Mutating a helical minibinder against a DUF3168 domain-containing protein

This site on a DUF3168 domain-containing protein from Enterobacteriaceae poses a problem of mixed chemistry. Its loops, strands and helix present nonpolar side chains among charged groups and backbone atoms, and a binder that covers the former must also make up for any water it strips from the latter. All structures and binding effects described here are computed, not measured.

Target sequence: MTPPMADRVRSMLVSAGLTTAFTCQSFFWDDSGNKSEAFMVFKPAGGGILRQDEGGTYMVQLDVISAINEDRKANTAAMSIIDYVQANPIADPCIGYIESYGMPQPMLTAEGRAVFSLRFRCVYGE

Starting binder: SRKEVERLIREGVKASKKSPKAKEEFHKKLRKEFKKYAKKYGRREARRVFKHILEEVYREAAQ

The two are predicted to dock like this:
Amino acid sequence: MTPPMADRVRSMLVSAGLTTAFTCQSFFWDDSGNKSEAFMVFKPAGGGILRQDEGGTYMVQLDVISAINEDRKANTAAMSIIDYVQANPIADPCIGYIESYGMPQPMLTAEGRAVFSLRFRCVYGE
Amino acid sequence: SRKEVERLIREGVKASKKSPKAKEEFHKKLRKEFKKYAKKYGRREARRVFKHILEEVYREAAQ
């Protein structure tokens, strides 16, 4: 079974060492309540024009969520991921081509965590 | 050249359907060719060309 594109992007970034200070999750943010824990949540983004099984363009969103009072670390991690993707558009064999698009706008949660939302467009034909 | 890249991608996509090993070899070669093309023409142009060809070839292969 072919995993969702969001999970393929997650695996690529984990293998690249770009997620090490963050708890990686898929689809939904599950906040432990631990103020010192930071998260990366990988989810499908809307707007794709083709089905996953037929190949084409897939959209992925990554939310980089800071620990309390650690917004600089989350910003640095987000920018490092964008830089990596822009430098390495021929990605993992199961992703194909990847690019970052849009500019992340930081938001704050009610608890004061910074959230940086990154978006990727993937071109794959499996 | 651009024509050589297109041929490489078309042949590689066909070969990659035959086995996981062939798929890995295709992507290693594709990565190398991207770096080579980017050195000659810049990363922006290399991205544009490779994205366009991959979109076209994968769309055709899905049908």

The binder has 63 residues, so any higher residue number belongs to the target. At the start, binder helix 2 lies along the target loop from Pro89 to Pro93, while helix 3 reaches from Gln86 across the strand residues Tyr97, Glu99 and Val123. Each step mutates the parent, meaning the best design so far.

Step 1 introduces R47L and E55I in helix 3. With these, predicted binding comes out weaker than for the parent. Binder Arg47 lies against Gln86 and Pro89 and hydrogen-bonds to the Gln86 backbone, while Glu55 touches Val123. The variant cannot be placed reliably on the target. Leucine's inability to make that hydrogen bond is a possible cause, but either mutation could be responsible. The parent stays.

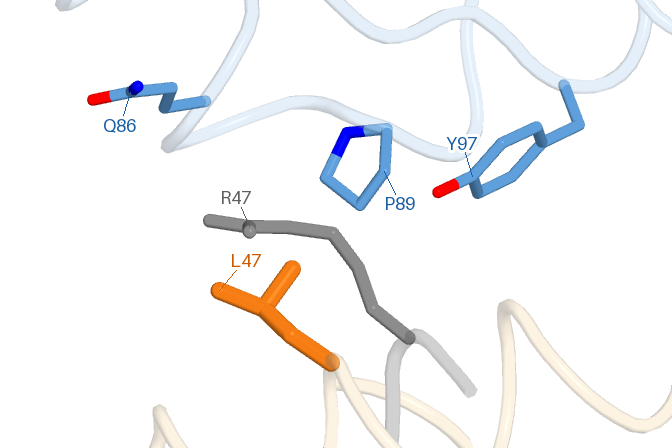
R47L beside target Gln86, Pro89 and Tyr97, with the old side chain gray, the new one orange and target residues blue. Dashes in these pictures mark polar contacts in a single prediction; some don't hold up in repeat predictions, and the text doesn't count them.

Step 2 is R31K in helix 2. After it, the binder is predicted to gain affinity over the parent. Arg31 rests on target Ile90, whereas the lysine keeps the charge but only grazes that residue. Elsewhere, binder His27 picks up Ala91 and Arg43 picks up Ala87, while Lys23 stops packing against Tyr124. The benefit may come from a small resettling of the helices. R31K is carried forward.

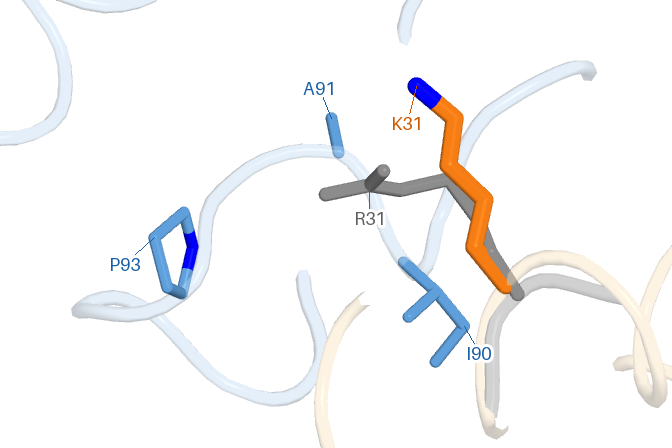
R31K near target Ile90, Ala91 and Pro93.

Step 3 pairs F34I with Y58W. This variant is expected to bind far less avidly than the parent. Binder Phe34, in helix 2, covers Pro89 and Ile90, and Tyr58, in helix 3, lies across Val123, Tyr124 and Gly125. No dependable complex emerges for the variant. Both replacements are hydrophobic, which suggests that shape matters at one or both positions. Neither is kept.

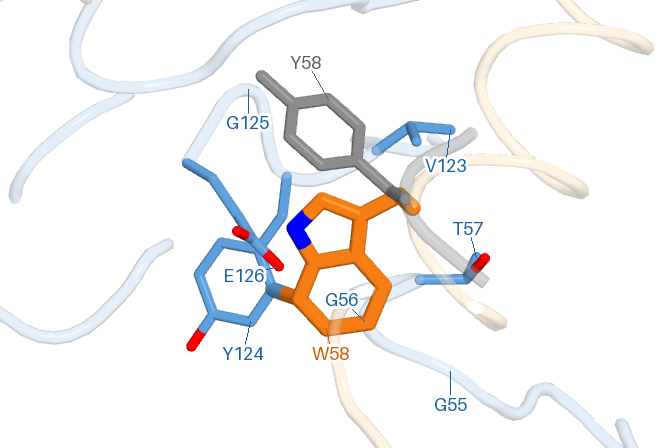
Y58W with target Gly55 to Thr57 and Val123 to Glu126.

Step 4 assesses E24A with H27F, both in helix 2, and modelled binding is much stronger than the parent's. Position 24 only brushes target Pro93 before and after. His27 contacts the loop from Ile90 to Pro93; Phe27 keeps Ile90, Asp92 and Pro93 and trades Ala91 for Gly96. Binder Lys23 exchanges its hydrogen bond to Tyr124 for bonds to the Pro93 and Gly125 backbone, and Lys31 settles on Ile90.

A phenyl ring plausibly suits this isoleucine and proline surface because it sheds water more easily than histidine. Alanine may also steady the helix, so the credit is not separable. Both mutations enter the parent.

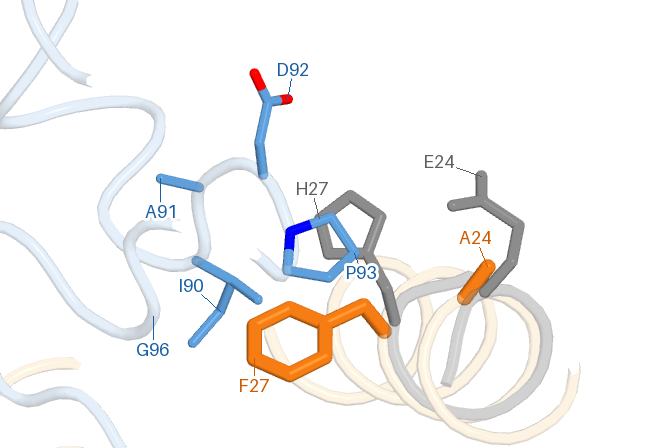
H27F and E24A beside target Ile90 to Pro93 and Gly96.

Step 5 combines K23E and K51H. With them, computed binding comes out far weaker than for the parent. Binder Lys23 donates hydrogen bonds to target backbone, and Lys51, in helix 3, lies against Tyr97 and forms a salt bridge with Glu99. Glutamate cannot donate those bonds, and histidine is short and mostly neutral. Either could explain why the variant has no well-defined placement. Both are dropped.

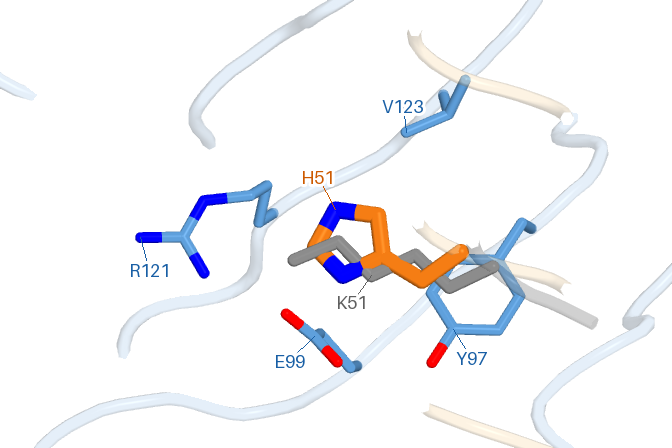
K51H among target Tyr97, Glu99, Arg121 and Val123.

Step 6 is K31F, after which the binder is expected to show a large loss in affinity. Lys31 leans on target Ile90, but the phenylalanine variant does not dock convincingly. A rigid ring may not fit where a flexible chain does, even beside a nonpolar partner. Lys31 stays.

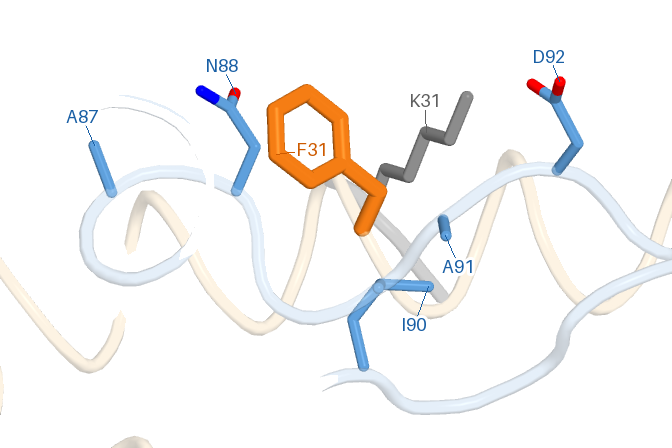
K31F laid onto the parent's pose, near target Ala87, Asn88, Ile90, Ala91 and Asp92.

Step 7 makes K28A in helix 2. The variant is predicted to bind less avidly than the parent and is set aside. Neither side chain holds a lasting contact with the target, so the contacts do not explain the result.

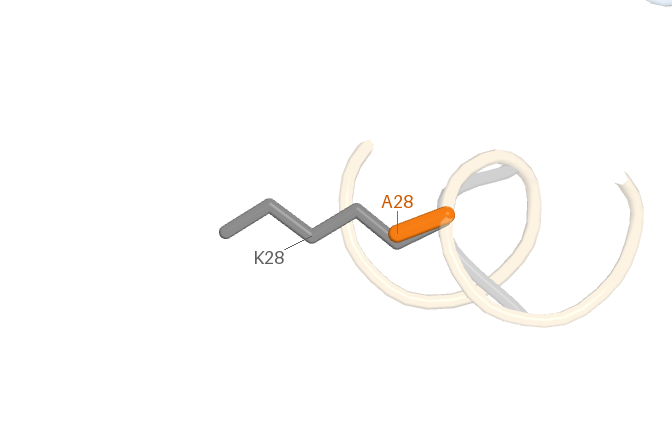
K28A, with no target residue near enough to draw.

Step 8 examines K23L with R43K, and predicted binding is weaker than the parent's. Leu23 still touches target Pro93 but gives up the backbone hydrogen bonds, and Lys43, in helix 3, hardly reaches Ala87, where the arginine rests. Binder Phe27, Lys31 and Leu54 gain loop contacts, while Arg47 leaves Pro89 and Glu55 leaves Val123. The cost cannot be assigned to one mutation, and neither is retained.

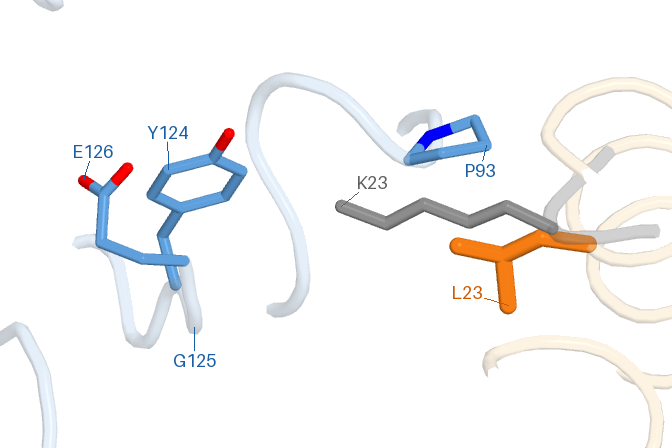
K23L near target Pro93, Tyr124, Gly125 and Glu126.

Step 9 is F27V. With it, modelled binding comes out much weaker than for the parent. The ring spans target Ile90, Asp92, Pro93 and Gly96, while valine reaches only Pro93. Hydrogen bonds from binder Lys23 to Gly125 and from Arg47 to Tyr97 also disappear. Valine seems too short to cover the loop, and Phe27 stays.

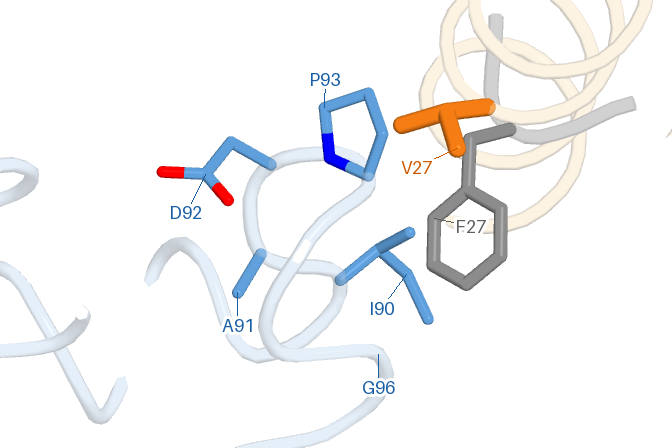
F27V against target Ile90 to Pro93 and Gly96.

Step 10 puts R43P and L54K into helix 3. After these, predicted affinity falls steeply relative to the parent. Arg43 sits on target Ala87 and Leu54 on Tyr97, and the variant yields no trustworthy arrangement. Proline can disrupt a helix, and lysine brings charge into a nonpolar contact, so either may be at fault. Both are discarded.

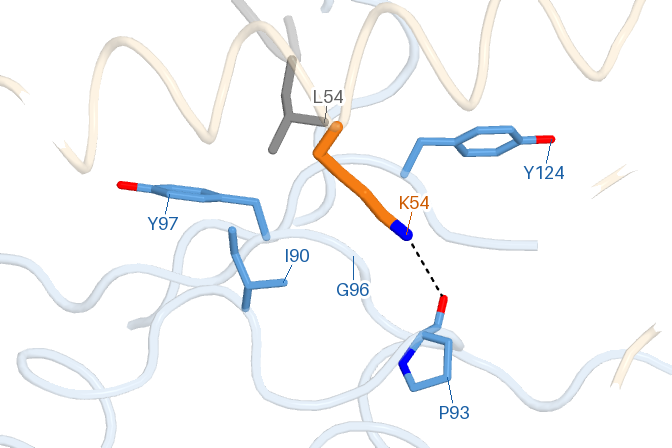
L54K with target Ile90, Pro93, Gly96, Tyr97 and Tyr124.

Step 11 joins F27M and Y58T. The variant is expected to bind much less avidly than the parent. Met27 holds Pro93 and Gly96 and reaches Tyr124, but leaves Ile90 and Asp92. Thr58 abandons the stretch from Val123 to Gly125 for target Gly56. Binder Val13, Ser16 and Lys23 gain contacts with Tyr124, which apparently do not make up for the missing rings and the lost hydrogen bonds to Gly125 and Tyr97. The parent stands.

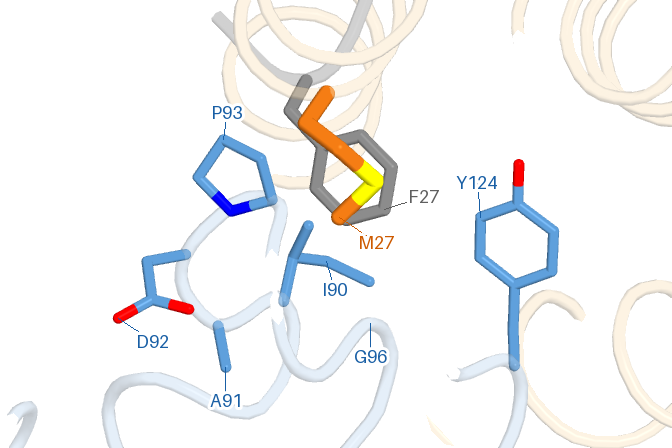
F27M beside target Ile90 to Pro93, Gly96 and Tyr124.

Step 12 concerns F50Y with K51N in helix 3, and computed binding is far weaker than the parent's. Tyr50 meets target Ile90 more fully than Phe50 does. Asn51 keeps Tyr97 but loses the Glu99 salt bridge. Binder Glu55 now pairs with Arg121, and Lys23 loses its hydrogen bond to Pro93. The missing charge at 51 is a reasonable suspect, though it is not isolated here. Neither mutation is kept.

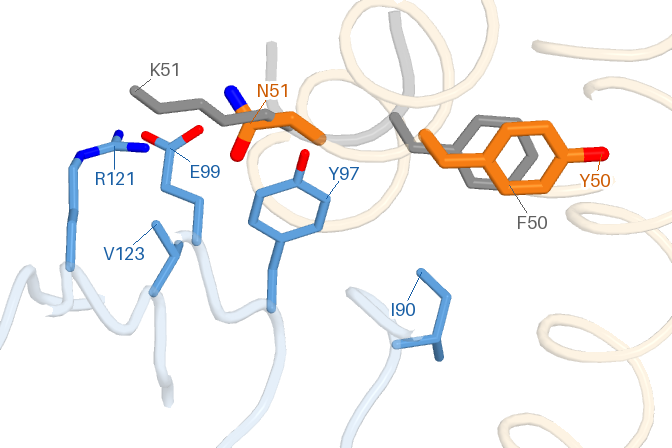
K51N and F50Y with target Ile90, Tyr97, Glu99, Arg121 and Val123.

Step 13 is F27L. With this mutation, predicted binding comes out far weaker than for the parent, which is retained. The variant has no settled position on the target. Leucine is comparably hydrophobic, so the loop around Pro93 probably favors the broad, flat face of phenylalanine.

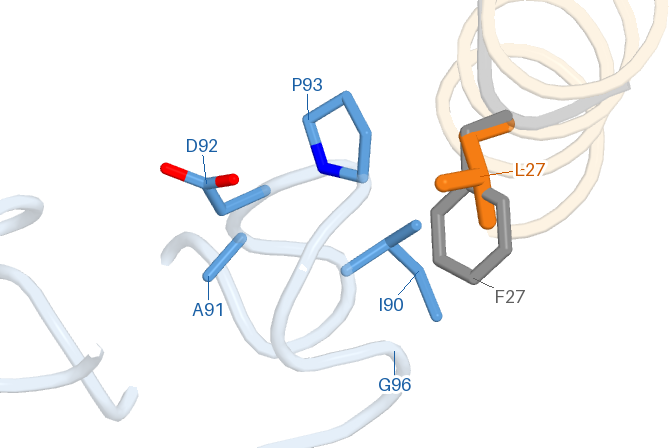
F27L near target Ile90 to Pro93 and Gly96.

Step 14 brings S16Q in helix 1 and K23V in helix 2. After them, the binder is expected to gain affinity over the parent. Ser16 only skims target Glu126, whereas the longer Gln16 hydrogen-bonds to the Gly125 backbone. Val23 loses lysine's hydrogen bonds and scarcely meets Pro93, and binder Phe27 adds Ala91. One reading is that glutamine takes over the bond to Gly125, making the lysine dispensable, although neither mutation is tested alone. Both are carried forward.

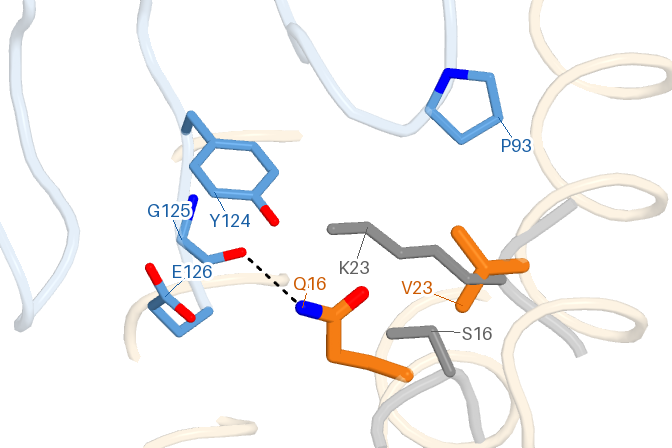
K23V and S16Q beside target Pro93, Tyr124, Gly125 and Glu126.

Step 15 couples Q16F and F27R. This variant is predicted to bind far less avidly than the parent. Phe16 touches target Glu126 but cannot make the Gly125 hydrogen bond. Arg27 keeps Pro93, bonds to the Ala91 backbone and forms a salt bridge with Glu126, yet uncovers Ile90, Asp92 and Gly96. The new polar contacts appear to be a poor exchange, and the pair is dropped.

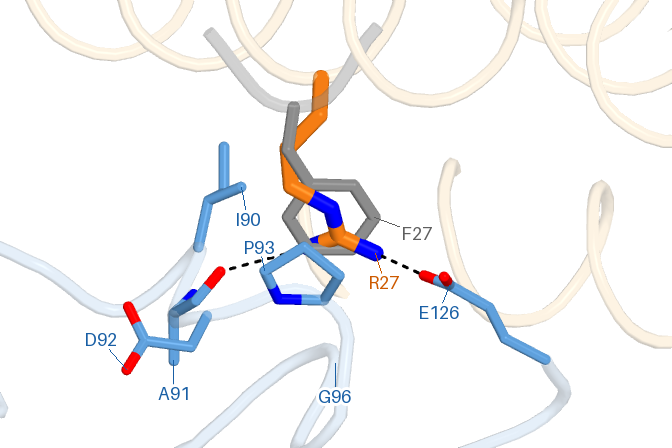
F27R with target Ile90 to Pro93, Gly96 and Glu126.

Step 16 assesses R47L alone, and modelled binding is much weaker than the parent's. Leucine retains target Pro89 but loses the packing on Gln86 and the hydrogen bonds to Gln86 and Tyr97. Binder Arg43 takes up a bond to the Gln86 backbone, while Phe50 slips off Ile90. This suggests that position 47 needs reach and hydrogen bonding as well as nonpolar surface. Arg47 stays.

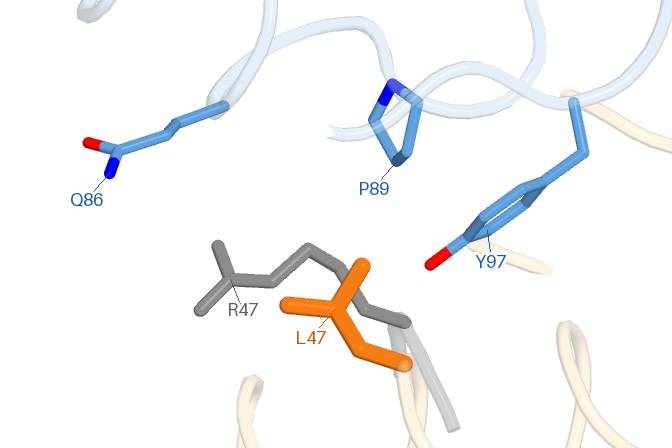
R47L near target Gln86, Pro89 and Tyr97.

Step 17 applies F27M and Y58F. With both, computed binding comes out far weaker than for the parent. Met27 keeps target Ile90 but otherwise shifts to Cys94 and Ile95. Phe58 preserves tyrosine's contacts and adds Ile95 and Gly96. Binder Lys31 gains a salt bridge to Asp92, Arg47 rearranges its hydrogen bonds, and Gln16 releases Gly125. Methionine is a suspect, as in step 11, but the missing hydroxyl at 58 may also matter. The parent is unchanged.

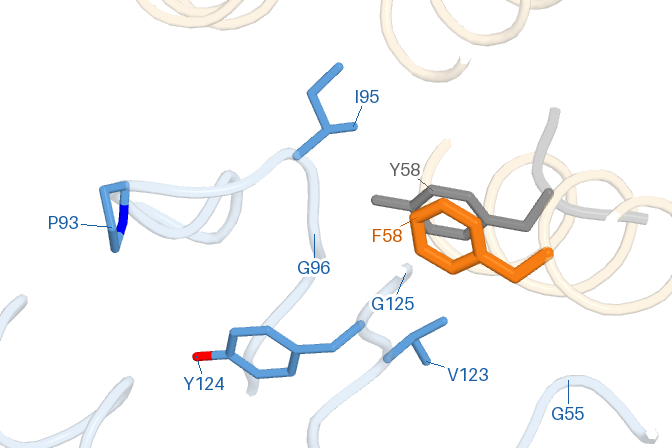
Y58F with target Gly55, Pro93, Ile95, Gly96 and Val123 to Gly125.

Step 18 is K51Y, after which a large loss in affinity is predicted. No reliable complex forms in the model. Tyrosine cannot replace the salt bridge to target Glu99, and neither can the histidine or asparagine tried earlier. A positive charge therefore seems useful here despite the nearby target Arg121. Lys51 stays.

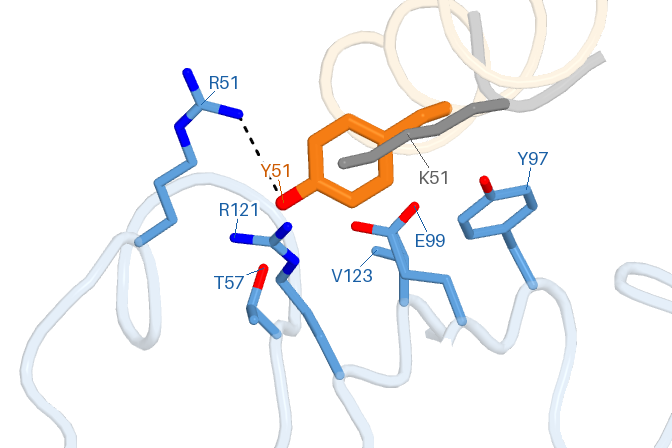
K51Y among target Arg51, Thr57, Tyr97, Glu99, Arg121 and Val123.

Step 19 makes L30I and K31E in helix 2. The variant is expected to bind much less avidly than the parent. Both original side chains press on target Ile90, and the variant's placement is uncertain. Isoleucine's branching near the backbone may spoil the fit, or glutamate may be repelled by Asp92. Neither is kept.

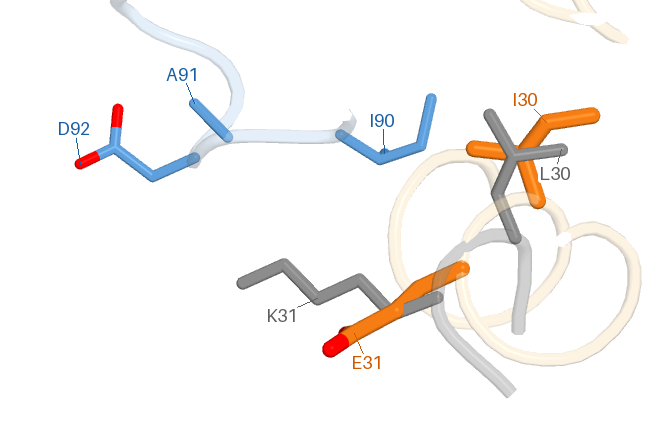
K31E and L30I beside target Ile90, Ala91 and Asp92.

The best design overall is the one from step 14, carrying S16Q, K23V, E24A, H27F and R31K. It is predicted to bind far more strongly than the starting binder, and its interface is modelled with confidence.

Final binder: SRKEVERLIREGVKAQKKSPKAVAEFFKKLKKEFKKYAKKYGRREARRVFKHILEEVYREAAQ

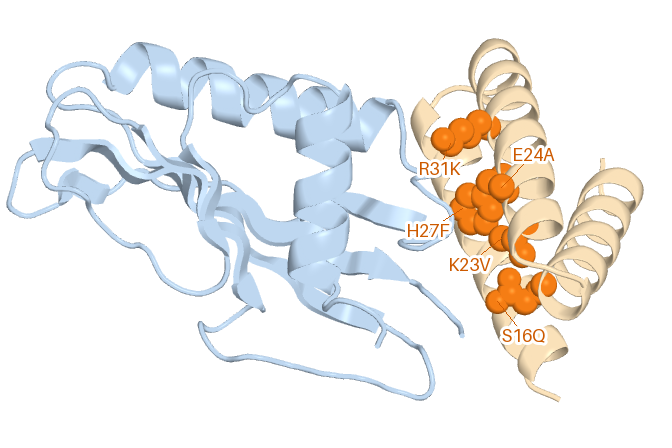
The whole final complex, with the target pale blue, the binder pale orange and side chains that differ from the start as orange spheres.

The predictions favor a binder that covers the target loop around Ile90 and Pro93 with well-fitted nonpolar side chains. Phenylalanine at binder position 27 is the clearest preference, since neither valine nor leucine substitutes for it. Leu30, Phe34, Phe50 and a flexible lysine at 31 surround Ile90. Along helix 3, Leu54 covers Tyr97 and Tyr58 covers Val123 to Gly125, although the evidence for positions 30, 34, 50, 54 and 58 comes only from paired mutations.

Around that patch, the predictions favor long polar side chains: Arg47 for the Gln86 backbone, Lys51 for Glu99, and Gln16, in company with Val23, for the Gly125 backbone. They argue against removing the ring at 27, placing one at 31, or neutralizing 47 or 51. They also favor keeping Lys28, so a side chain without a steady target contact should not be assumed free to change.